# A nanobody against a RelE/ParE family toxin

An isoleucine on one helix of the target, a bacterial type II toxin-antitoxin system toxin of the RelE/ParE family, lay where the nanobody's CDR1 and CDR2 loops met. Around it, the site took in a helical face, neighbouring strands and acidic residues near the N-terminus. The structures and binding outcomes described here were all predicted by computation, and none was measured.

Target sequence: MDKIEKALRKLSPAERKSIKAVLRKIIKREIEGLDIKKLKGRGDIFRVRKGNIRIIYRVNNGETHILNISRRNEQTYDL

Starting nanobody: EVQLLESGGGEVQPGGSLRLSCAASDLTFFLKAMSWYRQAPGKQREWVSTIGIAGKTNYAESVKGRFTISRDNAKNTLYLQMSSLRAEDTAVYYCARLDNRRTDYENPANYDVWGQGTLVTVKP

The two are predicted to dock like this:
């Protein structure tokens, strides 16, 4: 199972819907209003937060790649 | 387990058209660059076309203007519309999913899921 798919399956249905909406905005470059931070040391890697969920993605040569979806606090989730 | 399943292959006369489909079983289809590859008898697997997650398309020179790659994220389906088919297009066609950490779509080692293929035969 793909790492991103695994992360999405662990979300509640409401969280998954919300995160998919954020992902579609990232893909379309419609990023106004998103909680975005560029990661230090990498000009091409960004983090978006939605509630307790973080999305890490890269934009390189006009191409977008979703690298990671995770929660901030592992103690909230039994893996 | 992620699976890719191609369909739409068959026999066609030169100049004919076919539309290939590739059904994906995973939640993350809309987040992945997808490609078609093909393998003719006795040849190595060759890249045909790629569509990125934002819809950008790229084609091998040999199919430009004749083939159109597309995707329907609501149906988790990748398509290849083939027209003006030629004998040299005869091959098994595979859909493939690019590893999300890779960007070189013309390198088959960068793909983490492959379908089983669908045969396209263009009669002489």
């Amino acid at each position: 199972m793909d790492k991103i798919e695994k992360a999405l399956r662990k979300l509640s249905p409401a969280e998954r819907k919300s995160i998919k909406a954020v992902l579609r905005k990232i893909i379309k470059r419609e990023i106004e209003g998103l909680d975005i931070k560029k990661l230090k040391g990498r000009g091409d890697i960004f983090r978006v937060r939605k509630g307790n969920i973080r999305i890490i993605y890269r934009v390189n040569n006009g191409e977008t790649h979703i690298l990671n979806i995770s929660r901030r606090n592992e103690q909230t989730y039994d893996l | 387990e992620v699976q890719l399943l191609e369909s739409g292959g068959g026999e066609v006369q030169p100049g004919g058209s076919l539309r290939l489909s590739c059904a994906a079983s995973d939640l993350t289809f809309f987040l992945k660059a997808m490609s078609w590859y093909r393998q003719a008898p006795g040849k190595q697997r060759e890249w045909v076309s790629t569509i990125g997650i934002a819809g950008k398309t790229n084609y091998a020179e040999s199919v430009k203007g004749r083939f159109t790659i597309s995707r329907d994220n609501a149906k988790n389906t990748l398509y290849l519309q083939m027209s003006s088919l030629r004998a040299e297009d005869t091959a098994v066609y595979y859909c493939a999913r690019l590893d999300n950490r890779r960007t070189d779509y013309e390198n088959p080692a960068n793909y983490d899921v492959w379908g089983q293929g669908t045969l396209v035969t263009v009669k002489p």

Residues are numbered sequentially along each chain, not by an antibody scheme. Each variant was compared with its parent, the best design up to that point.

## CDR3 and the target's N-terminus

Changing the nanobody's arginine 102 to glycine left computed binding about the same. This CDR3 arginine had only brushed the target's His65, and glycine made no lasting contact, so the side chain apparently contributed little. The parent was kept.

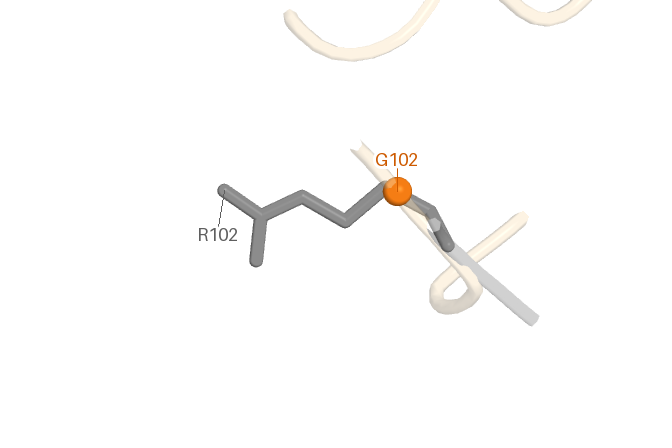
Arginine 102 to glycine, with the old side chain gray and the new one orange; target residues, blue in close-ups, were too distant to draw here. These views use one predicted model apiece and draw its polar contacts as dashes; the text goes by what most predictions agree on, which may be fewer bonds.

A variant combining threonine 28 to asparagine with alanine 54 to methionine was predicted to weaken binding. In the parent, Thr28 of CDR1 hydrogen-bonded to the target's Asp2 and rested against Glu5, while Ala54 of CDR2 grazed the target's Ile27. The variant could not be placed reliably on the target, and neither change could be blamed alone.

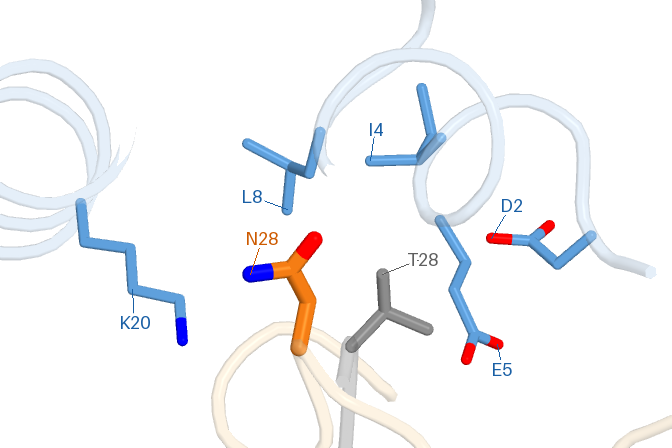
Threonine 28 to asparagine, laid onto the parent's pose, near target Asp2, Ile4 and Glu5.

With arginine 102 changed to asparagine, computed binding stayed level. Asparagine skimmed the target's His65 much as arginine had, again suggesting that neither charge nor length mattered much here. Arg102 stayed.

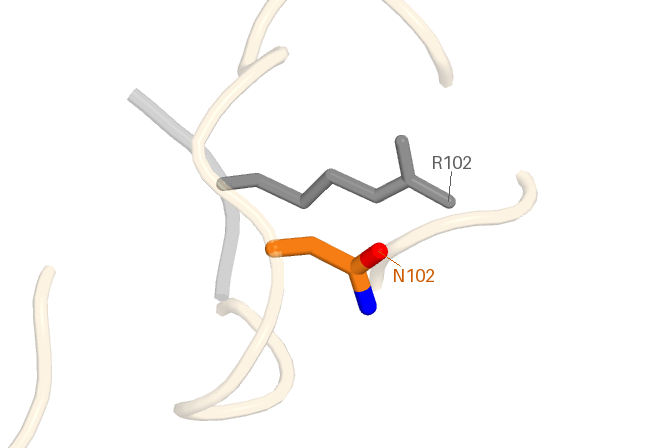
Arginine 102 to asparagine, with no target residue near enough to draw.

Changing threonine 28 to histidine together with alanine 54 to valine sent computed binding down. No dependable pose showed what became of the parent's contacts with target Asp2, Glu5 and Ile27. Both replacements were larger than the originals, so crowding at either position was plausible, as was loss of the threonine's hydrogen bond.

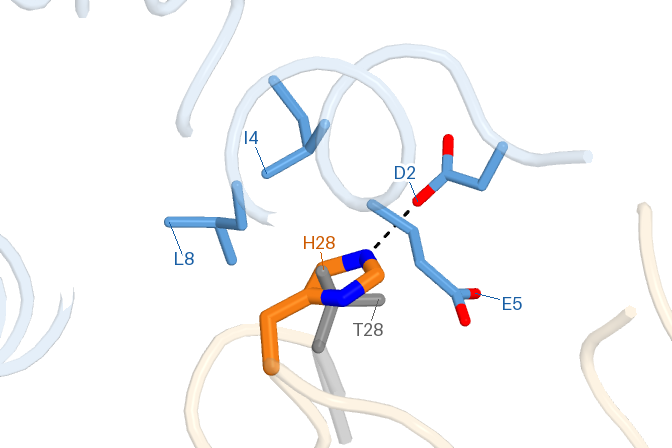
Threonine 28 to histidine, beside target Asp2, Ile4, Glu5 and Leu8.

## CDR1 against the helical face and Asp2

Phenylalanine 30 to tryptophan was predicted to strengthen binding greatly. In CDR1, both rings lay against the target's Leu23, Arg24 and Ile27, but the larger indole probably covered these aliphatic side chains and the arginine's hydrocarbon stem more fully. The nanobody's Lys56 also gained packing against target Glu63, and its Asn58 a hydrogen bond to that residue. This variant became the parent.

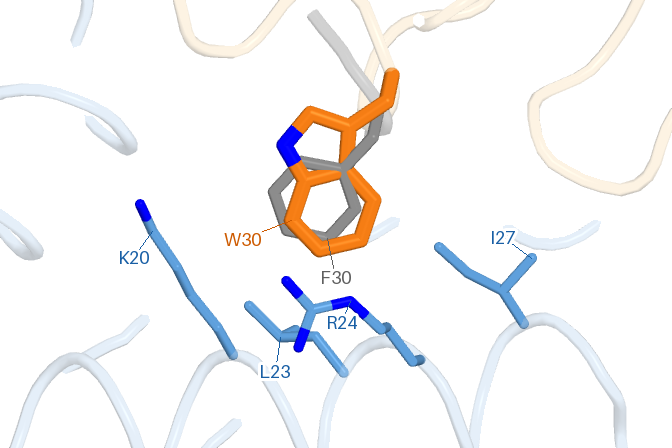
Phenylalanine 30 to tryptophan, with target Lys20, Leu23, Arg24 and Ile27.

When lysine 32 was changed to histidine, computed binding went down. The CDR1 lysine had formed a salt bridge with the target's Asp2, whereas histidine, mostly uncharged at neutral pH, offered a hydrogen bond. The nanobody's Asp112 also came close to Asp2, so an attraction seemed to have given way to some repulsion.

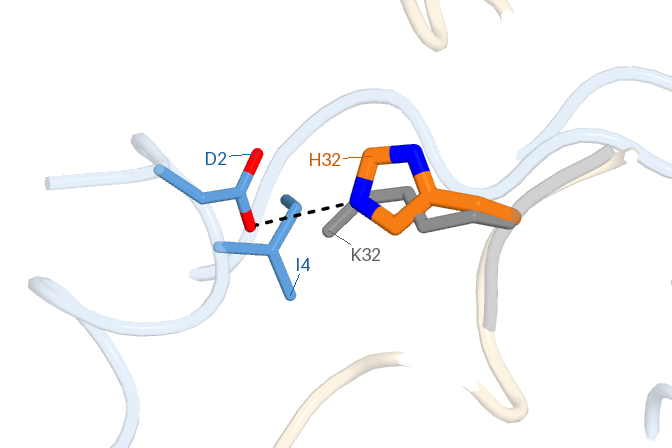
Lysine 32 to histidine, beside target Asp2 and Ile4.

Lysine 32 to arginine made no appreciable difference to predicted binding. Arginine preserved the salt bridge with target Asp2. Taken with the histidine variant, this suggested that positive charge mattered more than the shape of the group carrying it. The parent retained Lys32.

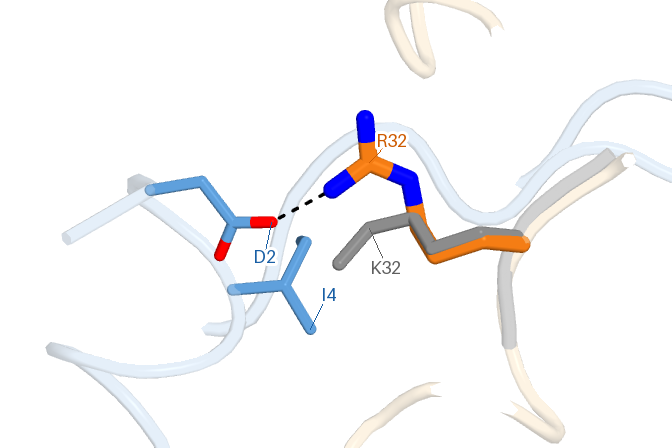
Lysine 32 to arginine, beside target Asp2 and Ile4.

## The strands and the acidic side chains

Changing arginine 101 to tyrosine in CDR3 left computed binding essentially unaltered. Arginine had leaned on the target's Leu79. Tyrosine kept that contact, settled against target Leu67 and hydrogen-bonded to its backbone. The contacts did not explain why this brought no gain, and the change was not carried forward.

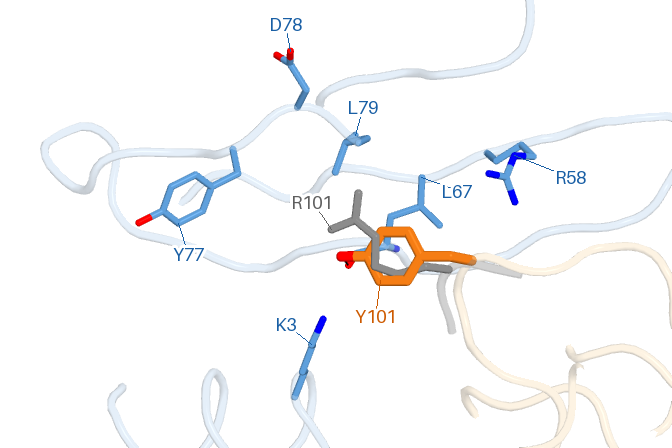
Arginine 101 to tyrosine, with target residues including Lys3, Arg58, Leu67 and Leu79.

Isoleucine 53 to histidine, paired with asparagine 100 to methionine, was predicted to weaken binding severely. The parent's Ile53, in CDR2, nestled among target Ile27, Thr64 and Ile66, and its Asn100, in CDR3, hydrogen-bonded to the backbone of target Ile66 and Leu67. The variant had no reliable pose. A polar ring in a largely nonpolar niche could have been responsible, as could the loss of an amide suited to pairing with a strand, but the two were not tested separately.

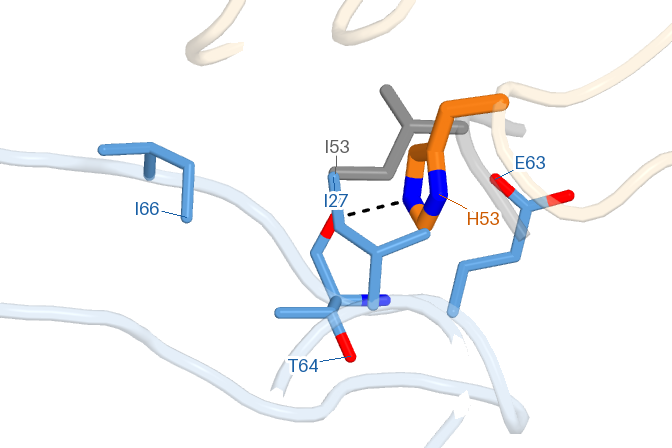
Isoleucine 53 to histidine, among target Ile27, Glu63, Thr64 and Ile66.

With aspartate 26 changed to threonine and asparagine 58 to histidine, computed binding went up. Asp26 of CDR1 had held a negative charge near the target's Asp2 and Glu5, whereas neutral threonine hydrogen-bonded to Glu5. In CDR2, His58 kept the asparagine's hydrogen bond to target Glu63 and added packing against it, and the nanobody's Tyr105 also gained a hydrogen bond there. Relief of repulsion, a closer fit around Glu63, or both may have helped. Both changes passed into the new parent.

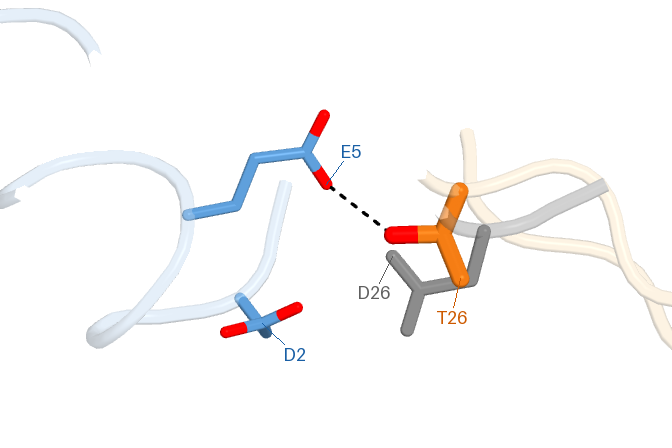
Aspartate 26 to threonine, beside target Asp2 and Glu5.

Changing the nanobody's histidine 58 to glutamate lowered computed binding. The hydrogen bond and packing with target Glu63 disappeared, and no stable contact replaced them. Asparagine and histidine could each donate a hydrogen bond to that carboxylate, whereas another carboxylate was probably repelled.

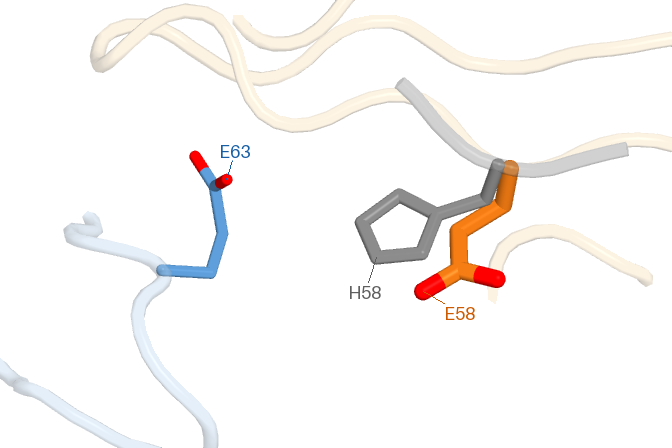
Histidine 58 to glutamate, with target Glu63.

## The helical face and its surroundings

Tryptophan 30 to methionine brought computed binding down sharply. The parent's indole spanned the target's Lys20, Leu23, Arg24 and Ile27, but methionine reached only Arg24. The nanobody's Lys56 and Tyr105 also lost their contacts with target Glu63. A slim, flexible chain, although hydrophobic, appeared unable to stand in for a broad ring.

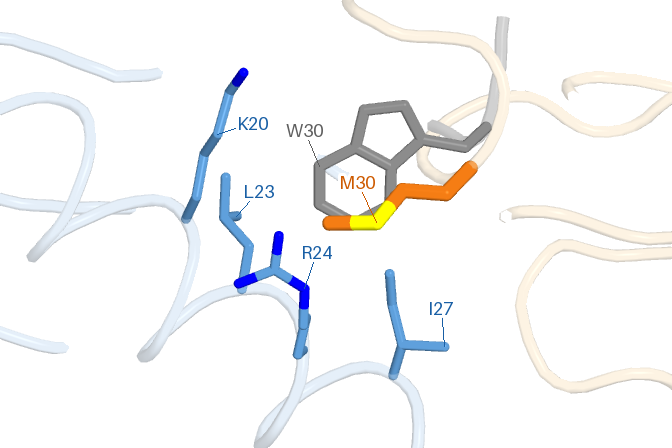
Tryptophan 30 to methionine, with target Lys20, Leu23, Arg24 and Ile27.

Glycine 52 to leucine, in CDR2, was predicted to weaken binding. Glycine had scarcely reached the target's Glu63. Leucine pressed against it, but the nanobody's Lys56 and Tyr105 lost their hold on that residue, including the tyrosine's hydrogen bond. The new packing seemingly did not repay what it displaced.

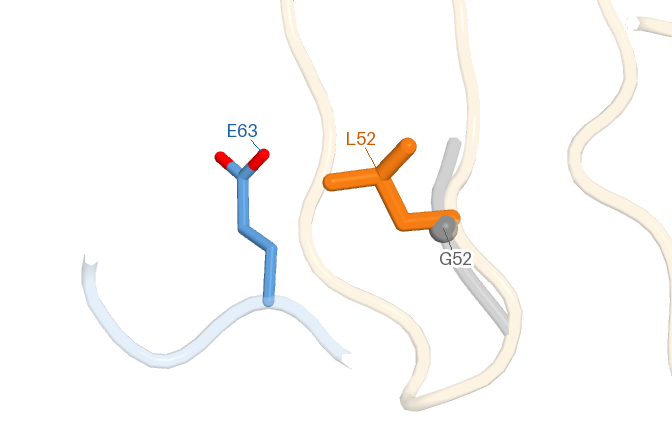
Glycine 52 to leucine, beside target Glu63.

When alanine 54 was changed to tyrosine, computed binding fell steeply. Where alanine had made only glancing contact with target Ile27, tyrosine lay against it and hydrogen-bonded to its backbone and to target Thr64. However, the nanobody's Trp30, Leu31 and Ile53 lost their respective contacts with target Ile27, Leu23 and Thr64. Despite some new CDR1 contacts, the bulky ring probably disturbed more valuable packing, a reading consistent with the earlier paired variants that enlarged position 54.

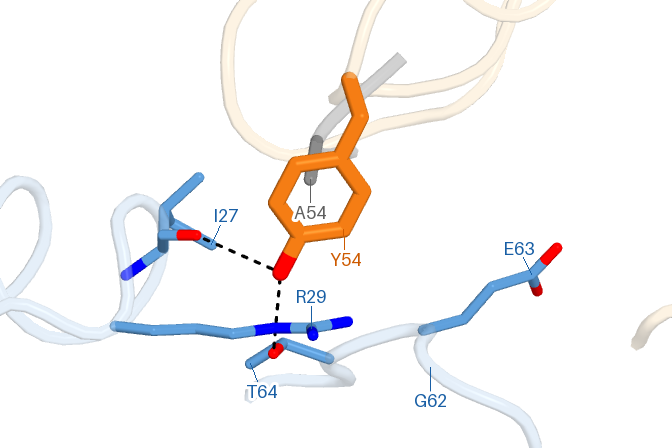
Alanine 54 to tyrosine, with target Ile27, Arg29, Gly62, Glu63 and Thr64.

Changing arginine 97 to tyrosine was predicted to weaken binding. This CDR3 arginine, like Lys32, had formed a salt bridge with the target's Asp2, which tyrosine hardly touched. The aspartate thus appeared to favor a positive partner from each loop.

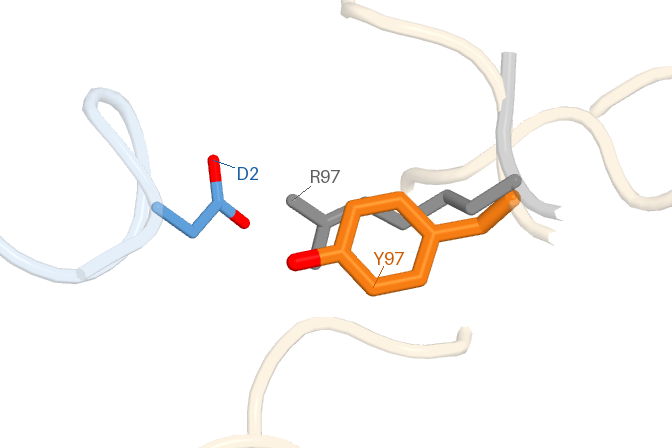
Arginine 97 to tyrosine, beside target Asp2.

Tryptophan 30 to phenylalanine produced a large drop in computed binding. The smaller ring held on to target Leu23 and Ile27 but not Lys20 or Arg24, and the nanobody's Lys56 and Tyr105 again parted from target Glu63. Aromatic character alone was apparently insufficient, and the indole's breadth seemed to matter in this parent as it had earlier.

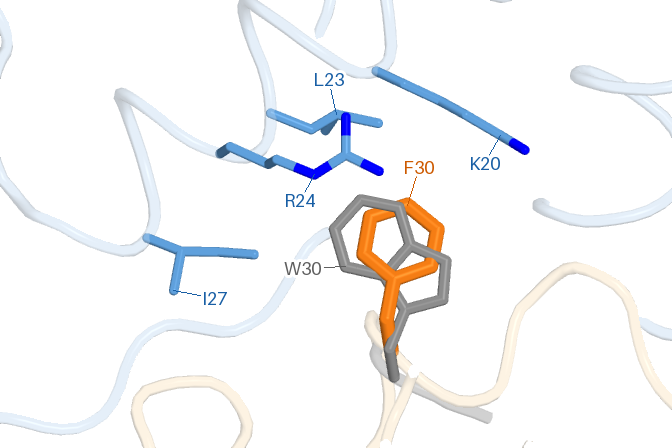
Tryptophan 30 to phenylalanine, with target Lys20, Leu23, Arg24 and Ile27.

Glycine 52 to phenylalanine was predicted to strengthen binding. Where glycine had only brushed Glu63, the ring lay against both Glu63 and His65 of the target, and the backbone of the nanobody's Arg102 gained a hydrogen bond to His65. Lys56 and Tyr105 gave up the same Glu63 contacts as in the leucine variant. The reach to His65, which leucine lacked, was therefore a likely reason that this trade paid off. The change was kept.

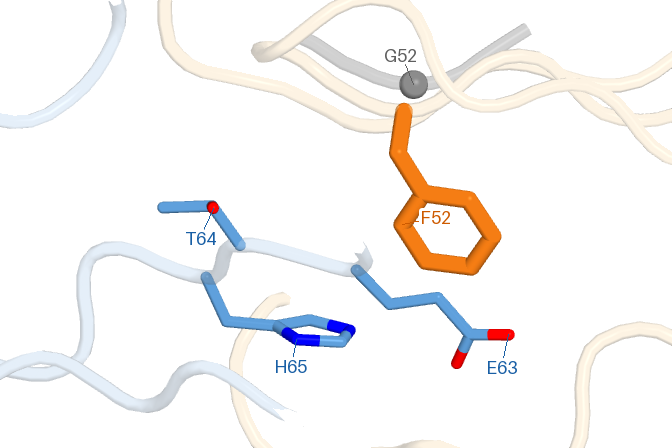
Glycine 52 to phenylalanine, with target Glu63, Thr64 and His65.

## The whole interface

The Phe52 variant was the best design overall, with a confidently modelled interface and computed binding far above that of the start. It carried aspartate 26 to threonine, phenylalanine 30 to tryptophan, glycine 52 to phenylalanine and asparagine 58 to histidine.

Final nanobody: EVQLLESGGGEVQPGGSLRLSCAASTLTFWLKAMSWYRQAPGKQREWVSTIFIAGKTHYAESVKGRFTISRDNAKNTLYLQMSSLRAEDTAVYYCARLDNRRTDYENPANYDVWGQGTLVTVKP

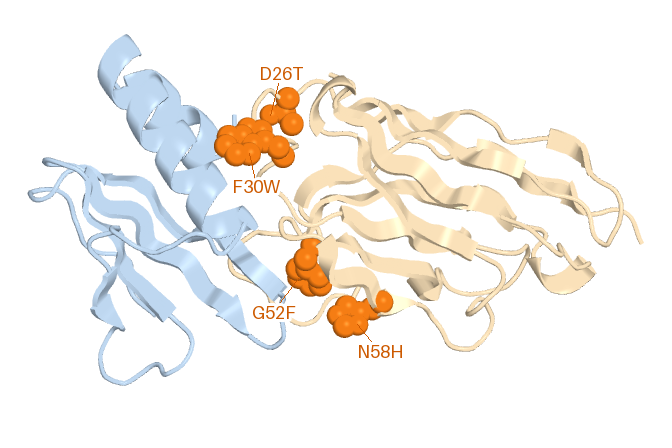
The final complex, with the target pale blue, the nanobody pale orange and side chains that differ from the start as orange spheres.

On the target's helical face, from Lys20 to Ile27, the predictions favored a broad tryptophan at nanobody position 30, well ahead of phenylalanine or methionine. On the strand, they favored a phenylalanine at position 52 that reached both Glu63 and His65. The target's acidic residues were best met by positive side chains at positions 32 and 97, facing Asp2, and by hydrogen-bond donors at 26 and 58, facing Glu5 and Glu63, although the change at 26 was never tested alone.

The predictions also favored keeping the nanobody's Thr28 for its bond to Asp2, nonpolar Ile53 between helix and strand, and Asn100 against the strand backbone, though this evidence came from paired changes. Positions 101 and 102 tolerated the replacements tried. The features to avoid, by these predictions, were negative charge beside the target's carboxylates, loss of either salt bridge to Asp2, a smaller side chain at position 30, and bulk at position 54, where new contacts came at the expense of existing packing.